Student: The target is Immunity protein 53 from Actinomycetes, possibly just one domain of it: MNAESITELLRAVGIPNGIVSIGVEADNTWCLLRDSDGDGWEVFWREQGNRYDWARFTSETVACHYLFGRLTWSQVVRGVVGVLEQGERGVVDEAVRRQG

The site combines helices, strands and loops. The starting binder is an antibody Fv: VH: QVQLVQSGAEVKKPGASVKVSCKASGYTFTFDVIHWVRQAPGQGLEWMGWIIIYNGKTNYTQMFQGRVTMTRDTSISTAYMEVSRLRSDDTAVYYCAREQFFPFGRFHLDVWGKGTTVTVSS VL: QSALTQPPSASGSPGQSVTISCTGTSSDDGILLFVSWYQQHPGKAPKLMIYEASKRPSGVPDRFSGSKSGNTASLTVSGLQAEDEADYYCSSYVLGGKIVFGGGTKLTVL

Structure prediction before any mutation:
Amino acid sequence: MNAESITELLRAVGIPNGIVSIGVEADNTWCLLRDSDGDGWEVFWREQGNRYDWARFTSETVACHYLFGRLTWSQVVRGVVGVLEQGERGVVDEAVRRQG
Amino acid sequence: QVQLVQSGAEVKKPGASVKVSCKASGYTFTFDVIHWVRQAPGQGLEWMGWIIIYNGKTNYTQMFQGRVTMTRDTSISTAYMEVSRLRSDDTAVYYCAREQFFPFGRFHLDVWGKGTTVTVSS
Amino acid sequence: QSALTQPPSASGSPGQSVTISCTGTSSDDGILLFVSWYQQHPGKAPKLMIYEASKRPSGVPDRFSGSKSGNTASLTVSGLQAEDEADYYCSSYVLGGKIVFGGGTKLTVL
Repeated sequence: MNAESITELLRAVGIPNGIVSIGVEADNTWCLLRDSDGDGWEVFWREQGNRYDWARFTSETVACHYLFGRLTWSQVVRGVVGVLEQGERGVVDEAVRRQG
Repeated sequence: QVQLVQSGAEVKKPGASVKVSCKASGYTFTFDVIHWVRQAPGQGLEWMGWIIIYNGKTNYTQMFQGRVTMTRDTSISTAYMEVSRLRSDDTAVYYCAREQFFPFGRFHLDVWGKGTTVTVSS
Repeated sequence: QSALTQPPSASGSPGQSVTISCTGTSSDDGILLFVSWYQQHPGKAPKLMIYEASKRPSGVPDRFSGSKSGNTASLTVSGLQAEDEADYYCSSYVLGGKIVFGGGTKLTVL
């Protein structure tokens, strides 16, 4: 996974393309940028001109995996994403329904 | 500045339907999860379901499955909740509430509408 | 039915501390990491006081604090004031992407 492929991989798990900005800083996006010295990668949320949850990585691949994890784990919590065998899915869904 | 403005009070008869609106202002609506929560007189909060605004995907509590429909119109920053086959025990205040889907799953309701009173009486 | 159990009432005198508990009733609560607390005054919409068990949104006084240990979350209100008299609800996501609320606790300031 790299900066060229991450957007399509995110879209495949239900994360819209407009939430991520690659190479350009923009409001109301997760930004993935090369840092100013060109040998690292910065990841952060930008809102109203402010940077939130700023992190720096020396590896493009690690930065992309971090961003992918930040954006997709919530889809698992919401039950939107999961990989189960067909019969196993129905049993899990029913057990969750009875607990909640 | 961030607000959810709900439609006005409704009086309905049993068997009818009600559709409540929730208009967002002061921010980008598309990246929200809108929850609907009701409260019968003198009772606690009861979660009804949510809608993910950008794709329209919904999740309803089992009690309302088959009776509730949640929709949105992103062009006017508005979410809707419709309850059909109303009963007298559907009399409640109906709230919409925001969960920010981004920057990452927030899993809490940070902005609430003022509520819409729905009275179901014969 | 609620998967989160709260005491129906709590009370304290001005300046004291009161703790309200919120206990999960199923094994699925062990994966619930997103406990929130809401304050509701009569006739008003709920207001977020605590999220992620212990975090305060901007504008919430630091006399409101939250914690979680095992299957129980707690809201503590220190330096109790008259305006703290309200109903308090805990909530969390549960497995399957649904939300549950506790039954609520009426806090009385004596």

Tutor: All structures and binding effects here are computed predictions, not laboratory measurements. Numbering runs sequentially along each chain. Binder residues are marked heavy or light; the rest are the target's.

Student: Heavy Tyr54 hydrogen-bonds to Gly14 and Gln75, heavy Phe102 touches Ile15, Pro16, Ile19, Trp45 and Leu71, and light Tyr93 meets Val77. Do heavy p.Tyr54Arg, heavy p.Phe102Leu and light p.Tyr93Asn enhance affinity?

Tutor: No, predicted affinity is diminished, and no reliable pose emerges. Losing three contacting rings probably costs packing, though none can be singled out.

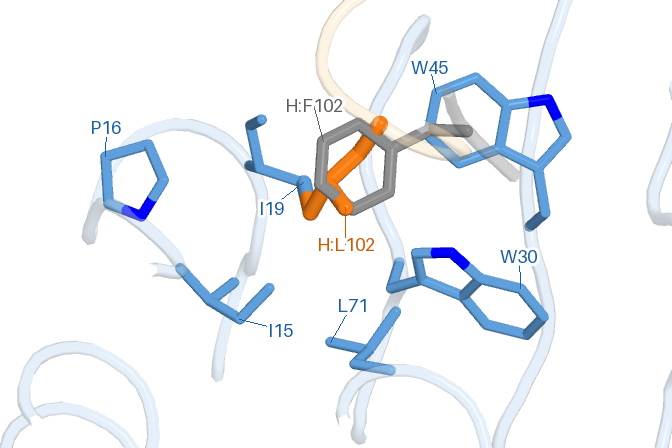
Heavy p.Phe102Leu near Ile15, Ile19 and Trp45, with the old side chain gray, the new orange and target residues blue. Throughout, dashed lines are the polar contacts of just the one model drawn; some don't hold up in repeat predictions, and the text doesn't count them.

Student: Heavy Phe31 lies against Pro16, Gly18 and Ile19; light Leu95 has no steady contact. Do heavy p.Phe31His and light p.Leu95Met do anything to binding?

Tutor: Not really, they're predicted neutral. Histidine keeps only Ile19 and methionine stays free, suggesting the lost contacts contribute little.

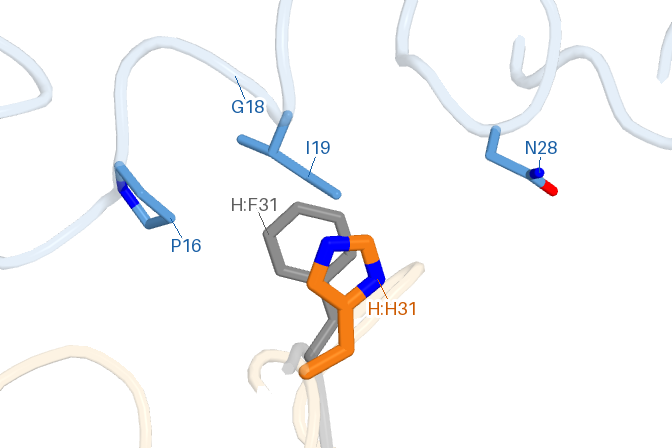
Heavy p.Phe31His near Pro16, Gly18 and Ile19.

Student: Heavy Glu99 salt-bridges Arg78; light Val94 and Leu95 lack steady contacts. Heavy p.Glu99Ile with light p.Val94Phe and p.Leu95Pro would impair recognition. True?

Tutor: True, predicted recognition suffers, leaving the pose uncertain. Isoleucine cannot pair with a charge, which may explain it.

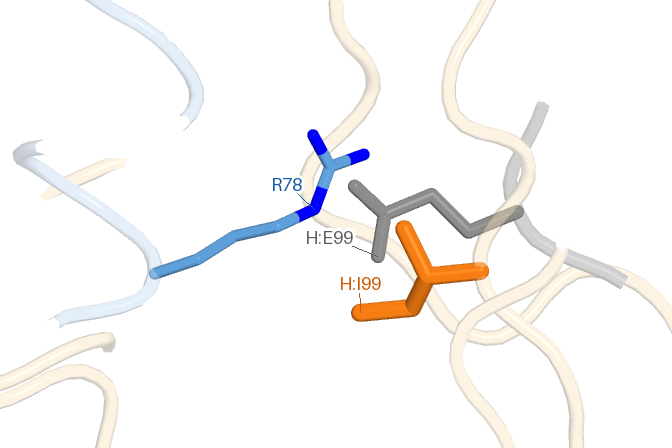
Heavy p.Glu99Ile near Arg78.

Student: Besides its hydrogen bonds, heavy Tyr54 rests on Gly14 and Pro16; light Ser27 grazes Gln99. Would heavy p.Tyr54Phe with light p.Ser27Glu be a step backward?

Tutor: No, more like standing still in the predictions. Phenylalanine keeps the packing without the hydrogen bonds, and glutamate holds no contact. The ring seems to matter more than the hydroxyl.

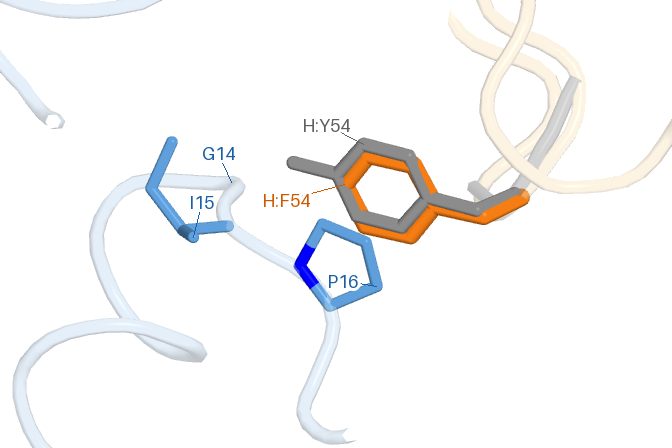
Heavy p.Tyr54Phe near Gly14 and Pro16, with the old binder overlaid on the new pose.

Student: Heavy Phe101 contacts Ile15, Gln75 and Arg78, heavy Asn59 brushes Arg78, and light Ser26 brushes Gln99. What happens with heavy p.Asn59Gln, heavy p.Phe101Tyr and light p.Ser26Leu?

Tutor: Predicted binding stays put. Tyrosine hydrogen-bonds to Gln75, but the pose moves and contacts with Gly14, Arg70 and Leu71 slip, perhaps cancelling the gain.

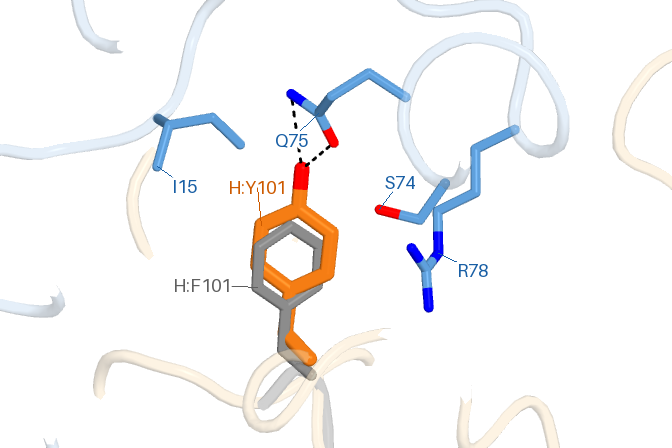
Heavy p.Phe101Tyr near Ile15, Gln75 and Arg78.

Student: Heavy Phe104 leans on Arg70 and Trp73, heavy Gly105 skims Trp73, and light Asp28 skims Gln99. Do heavy p.Phe104Met, heavy p.Gly105Pro and light p.Asp28Thr enhance affinity over the incumbent?

Tutor: No, it's computed as comparable. Methionine meets Trp30 and Arg70, and proline meets Ser74, possibly offsetting contacts lost at Gly14 and Ile15.

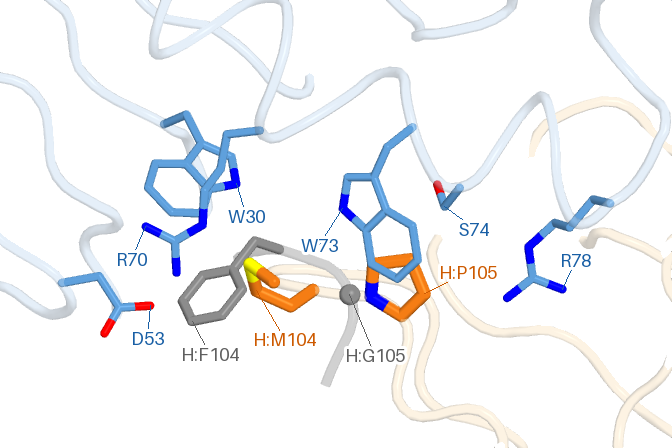
Heavy p.Phe104Met and p.Gly105Pro near Trp30, Arg70, Trp73 and Ser74.

Student: Heavy Val33 and Ile52 graze Arg78, the latter also Val80; light Leu95 is free. Do heavy p.Val33Ile, heavy p.Ile52Pro and light p.Leu95Pro do anything?

Tutor: Not really, the prediction is neutral. In a shifted pose, isoleucine settles against Arg78 and neither proline holds a contact. Tolerating light Pro95 here points the earlier loss toward heavy Ile99 or light Phe94.

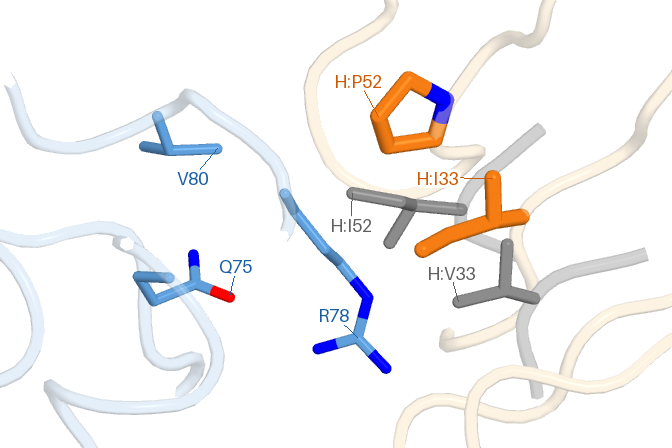
Heavy p.Val33Ile and p.Ile52Pro near Arg78 and Val80.

Student: Heavy Phe107 covers Trp73, Ser74, Val77 and Arg78; light Gly97 hydrogen-bonds to Val77, backbone to backbone. Heavy p.Phe107Tyr with light p.Gly97Phe would impair recognition. True?

Tutor: True, the modelled recognition is impaired, with no dependable pose. Either added hydroxyl or added ring could crowd this helix.

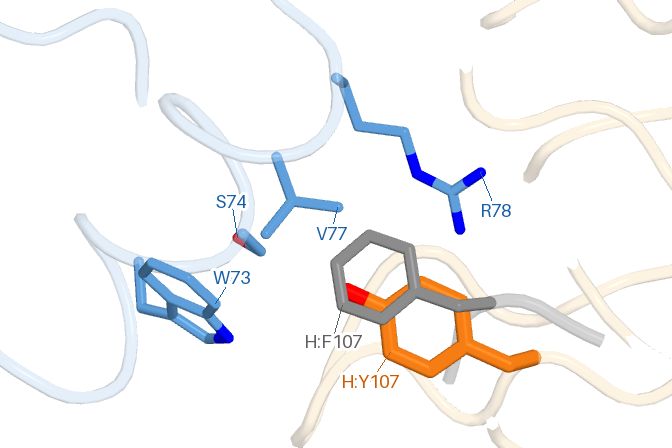
Heavy p.Phe107Tyr near Trp73, Ser74, Val77 and Arg78.

Student: Heavy Phe31 touches Pro16, Gly18 and Ile19; heavy Arg106 has no steady partner. Would heavy p.Phe31Tyr with p.Arg106Glu be a step backward?

Tutor: No, a large predicted step forward, making this design the incumbent. The pose shifts, tyrosine keeps Pro16 and Gly18, and glutamate hydrogen-bonds to Ser74 and salt-bridges Arg78. Reversing the charge beside Arg78 is the likeliest reason, though it isn't isolated.

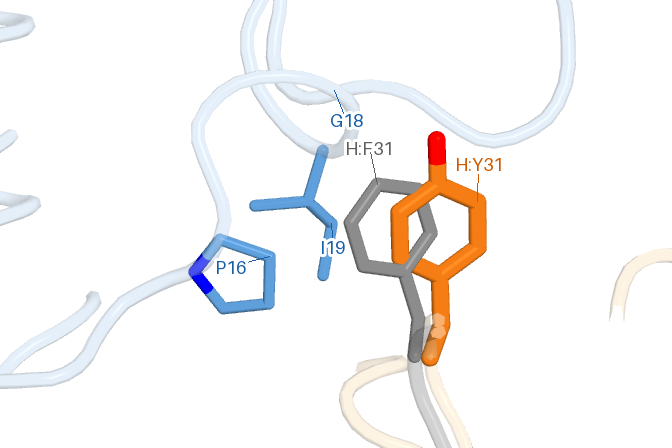
Heavy p.Phe31Tyr near Pro16, Gly18 and Ile19, with the old binder overlaid on the new pose.

Student: Now heavy Phe101 contacts Ile15, Pro16, Gln75 and Arg78, heavy Phe104 contacts Trp45 and Tyr52, and light Ile31 contacts Asp93. What happens with heavy p.Phe101Met, heavy p.Phe104Arg and light p.Ile31Thr?

Tutor: Predicted binding goes up, so all three carry forward. Arginine keeps Tyr52 and salt-bridges Glu47, plausibly outweighing methionine's looser fit and threonine's lost contact.

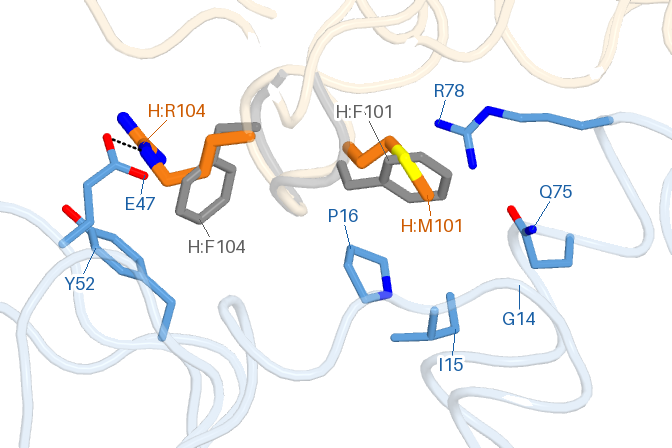
Heavy p.Phe101Met and p.Phe104Arg near Glu47, Tyr52, Gln75 and Arg78.

Student: Heavy Lys57 rests on Val80, and heavy Pro103 on Trp30 and Trp45. Do heavy p.Lys57Ile and p.Pro103Ser enhance affinity?

Tutor: No, predicted affinity is comparable. Isoleucine only grazes Val80 and serine keeps Trp45. The pose adjusts, bringing heavy Phe102 onto Ile15 and Pro16, which may compensate.

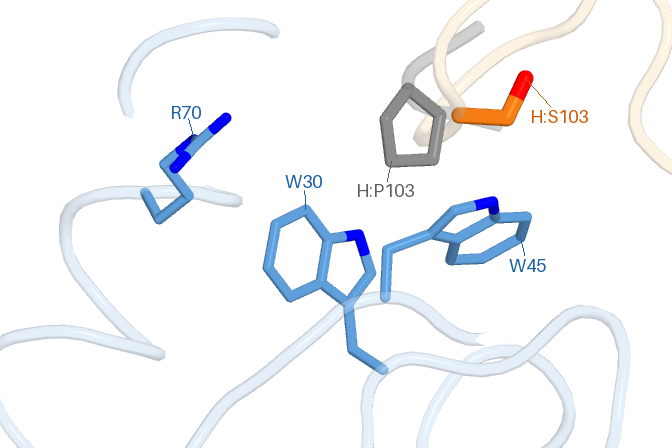
Heavy p.Pro103Ser near Trp30 and Trp45.

Student: Heavy Phe102 touches Ile19, Asn28 and Trp45, heavy Pro103 both Trp30 and Trp45, and light Tyr93 Val77 and Arg78. Do heavy p.Phe102Pro, heavy p.Pro103Trp and light p.Tyr93Lys do anything?

Tutor: Yes, they weaken predicted binding. Tryptophan takes over the Ile19 patch, proline's backbone bonds to Arg78, and lysine keeps only Val77. The rearrangement breaks heavy Glu106's bond to Ser74, a possible cost.

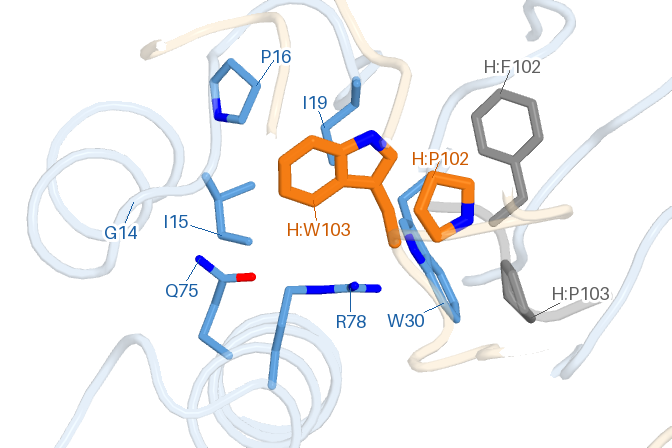
Heavy p.Phe102Pro and p.Pro103Trp near Ile19, Trp30 and Arg78, with the old binder overlaid on the new pose.

Student: Heavy Lys57 meets Val80, heavy Gln100 brushes Arg78, heavy Arg104 engages Glu47 and Tyr52, and light Val94 is free. Heavy p.Lys57Ile, p.Gln100Lys and p.Arg104Pro with light p.Val94Leu would impair recognition. True?

Tutor: Not true; predicted recognition improves, giving a new incumbent. As the pose shifts, lysine inherits the Glu47 salt bridge and proline nestles against Trp30, Trp45 and Asp53. Isoleucine and leucine touch only lightly. Keeping the charge pair while covering the tryptophans probably helps.

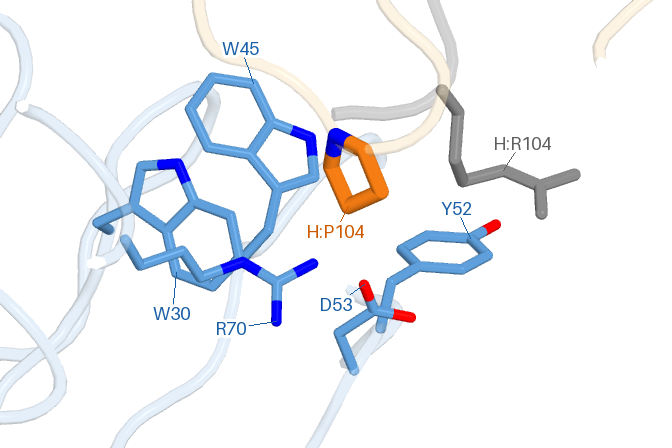
Heavy p.Arg104Pro near Trp30, Trp45 and Asp53, with the old binder overlaid on the new pose.

Student: Heavy Val33 skims Arg78, heavy Tyr54 holds Gly14 and Pro16, light Phe34 covers Trp73 and Val77, and light Gly96 bonds to Val77's backbone. Would heavy p.Val33Thr and p.Tyr54Ala with light p.Phe34Glu and p.Gly96Ser be a step backward?

Tutor: Yes, predicted binding worsens sharply. Alanine loses contact, glutamate merely grazes Trp73, and serine drops the backbone bond, brushing Arg78 as threonine does. Stripping two rings from nonpolar surfaces likely contributes.

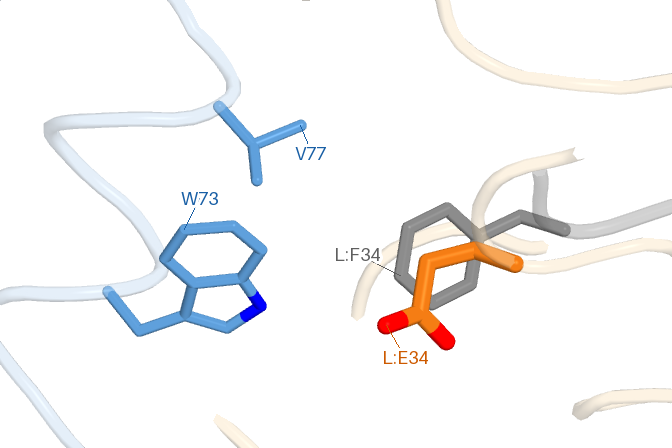
Light p.Phe34Glu near Trp73 and Val77.

Student: Heavy Phe102 sits on Ile15, Pro16 and Ile19 and backbone-bonds to Trp30. Light Leu95 brushes Val76 and Val77, and light Gly97 bonds to Val77's backbone. What happens with heavy p.Phe102Tyr, light p.Leu95Ile and light p.Gly97Tyr?

Tutor: Predicted binding falls steeply. Heavy Tyr102 lies on Ile19 and Trp45, isoleucine loses contact, and light Tyr97 trades its backbone bond for one to Arg78. The pose moves and the Glu47 bridge breaks. Both designs with a ring at light 97 suffer, hinting that it needs glycine.

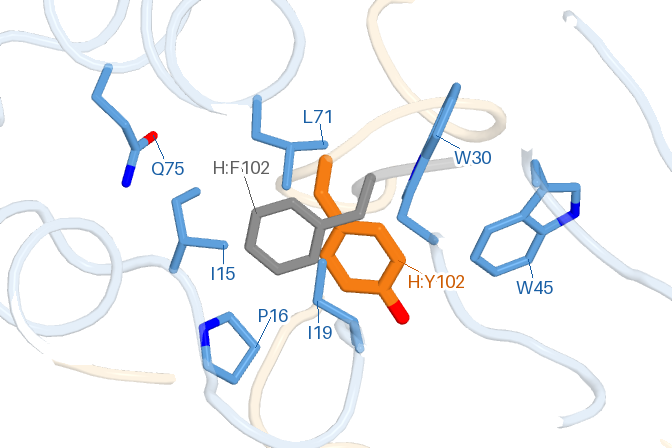
Heavy p.Phe102Tyr near Ile15, Pro16, Ile19 and Trp45.

Student: Heavy Ile52 skims Arg78 and Val80, heavy Tyr54 holds Gly14 and Pro16, and heavy Glu99 and Glu106 bridge Arg78, the latter also bonding Ser74. Do heavy p.Ile52Tyr, p.Tyr54Ala, p.Glu99Gly and p.Glu106Val enhance affinity?

Tutor: No, predicted affinity is greatly diminished. The new tyrosine takes over the Gly14 bond and valine's backbone reaches Arg78, but alanine and glycine hold no contacts. Losing both salt bridges is the probable cause.

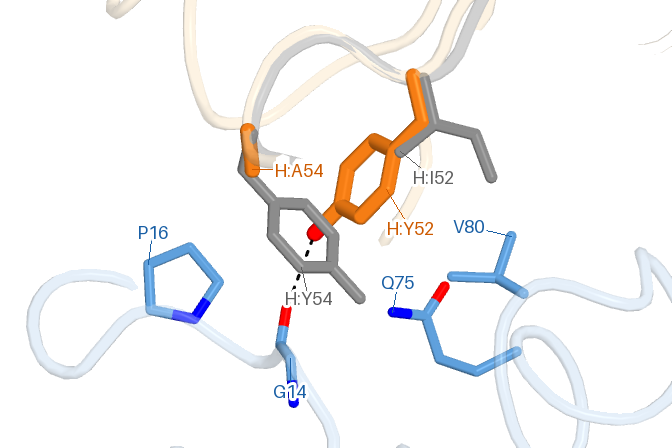
Heavy p.Ile52Tyr and p.Tyr54Ala near Gly14, Pro16 and Val80, with the old binder overlaid on the new pose.

Student: Which design is best overall?

Tutor: The incumbent, predicted to bind far better than the start, with a confidently modelled interface. It carries heavy Tyr31, Ile57, Lys100, Met101, Pro104 and Glu106, plus light Thr31 and Leu94: VH: QVQLVQSGAEVKKPGASVKVSCKASGYTFTYDVIHWVRQAPGQGLEWMGWIIIYNGITNYTQMFQGRVTMTRDTSISTAYMEVSRLRSDDTAVYYCAREKMFPPGEFHLDVWGKGTTVTVSS VL: QSALTQPPSASGSPGQSVTISCTGTSSDDGTLLFVSWYQQHPGKAPKLMIYEASKRPSGVPDRFSGSKSGNTASLTVSGLQAEDEADYYCSSYLLGGKIVFGGGTKLTVL

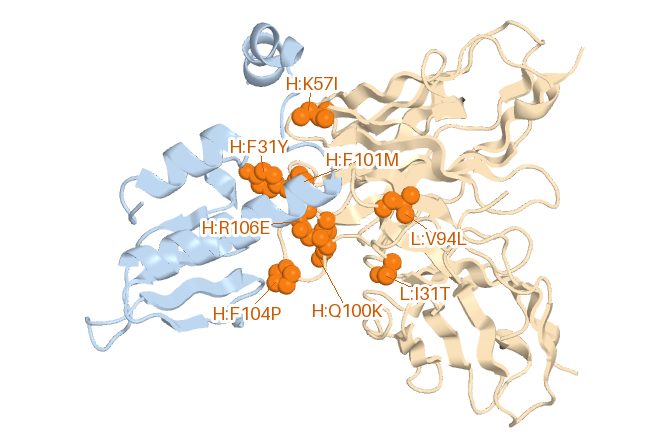
The final complex, with the target pale blue, the binder pale orange and side chains differing from the start as orange spheres.

Student: What does this target want?

Tutor: The predictions favor acids at heavy 99 and 106 around Arg78, with heavy Trp50, Met101 and Phe107 against it, and a positive partner for Glu47, here heavy Lys100. They favor rings at heavy 54 and 102 on the Pro16 patch, heavy Pro104 against Trp30 and Trp45, light Phe34 over Trp73 and Val77, and light Gly96 and Gly97 along Val77's backbone. Though the mutations come in groups, the pattern argues against removing those acids, shrinking those rings or enlarging those glycines.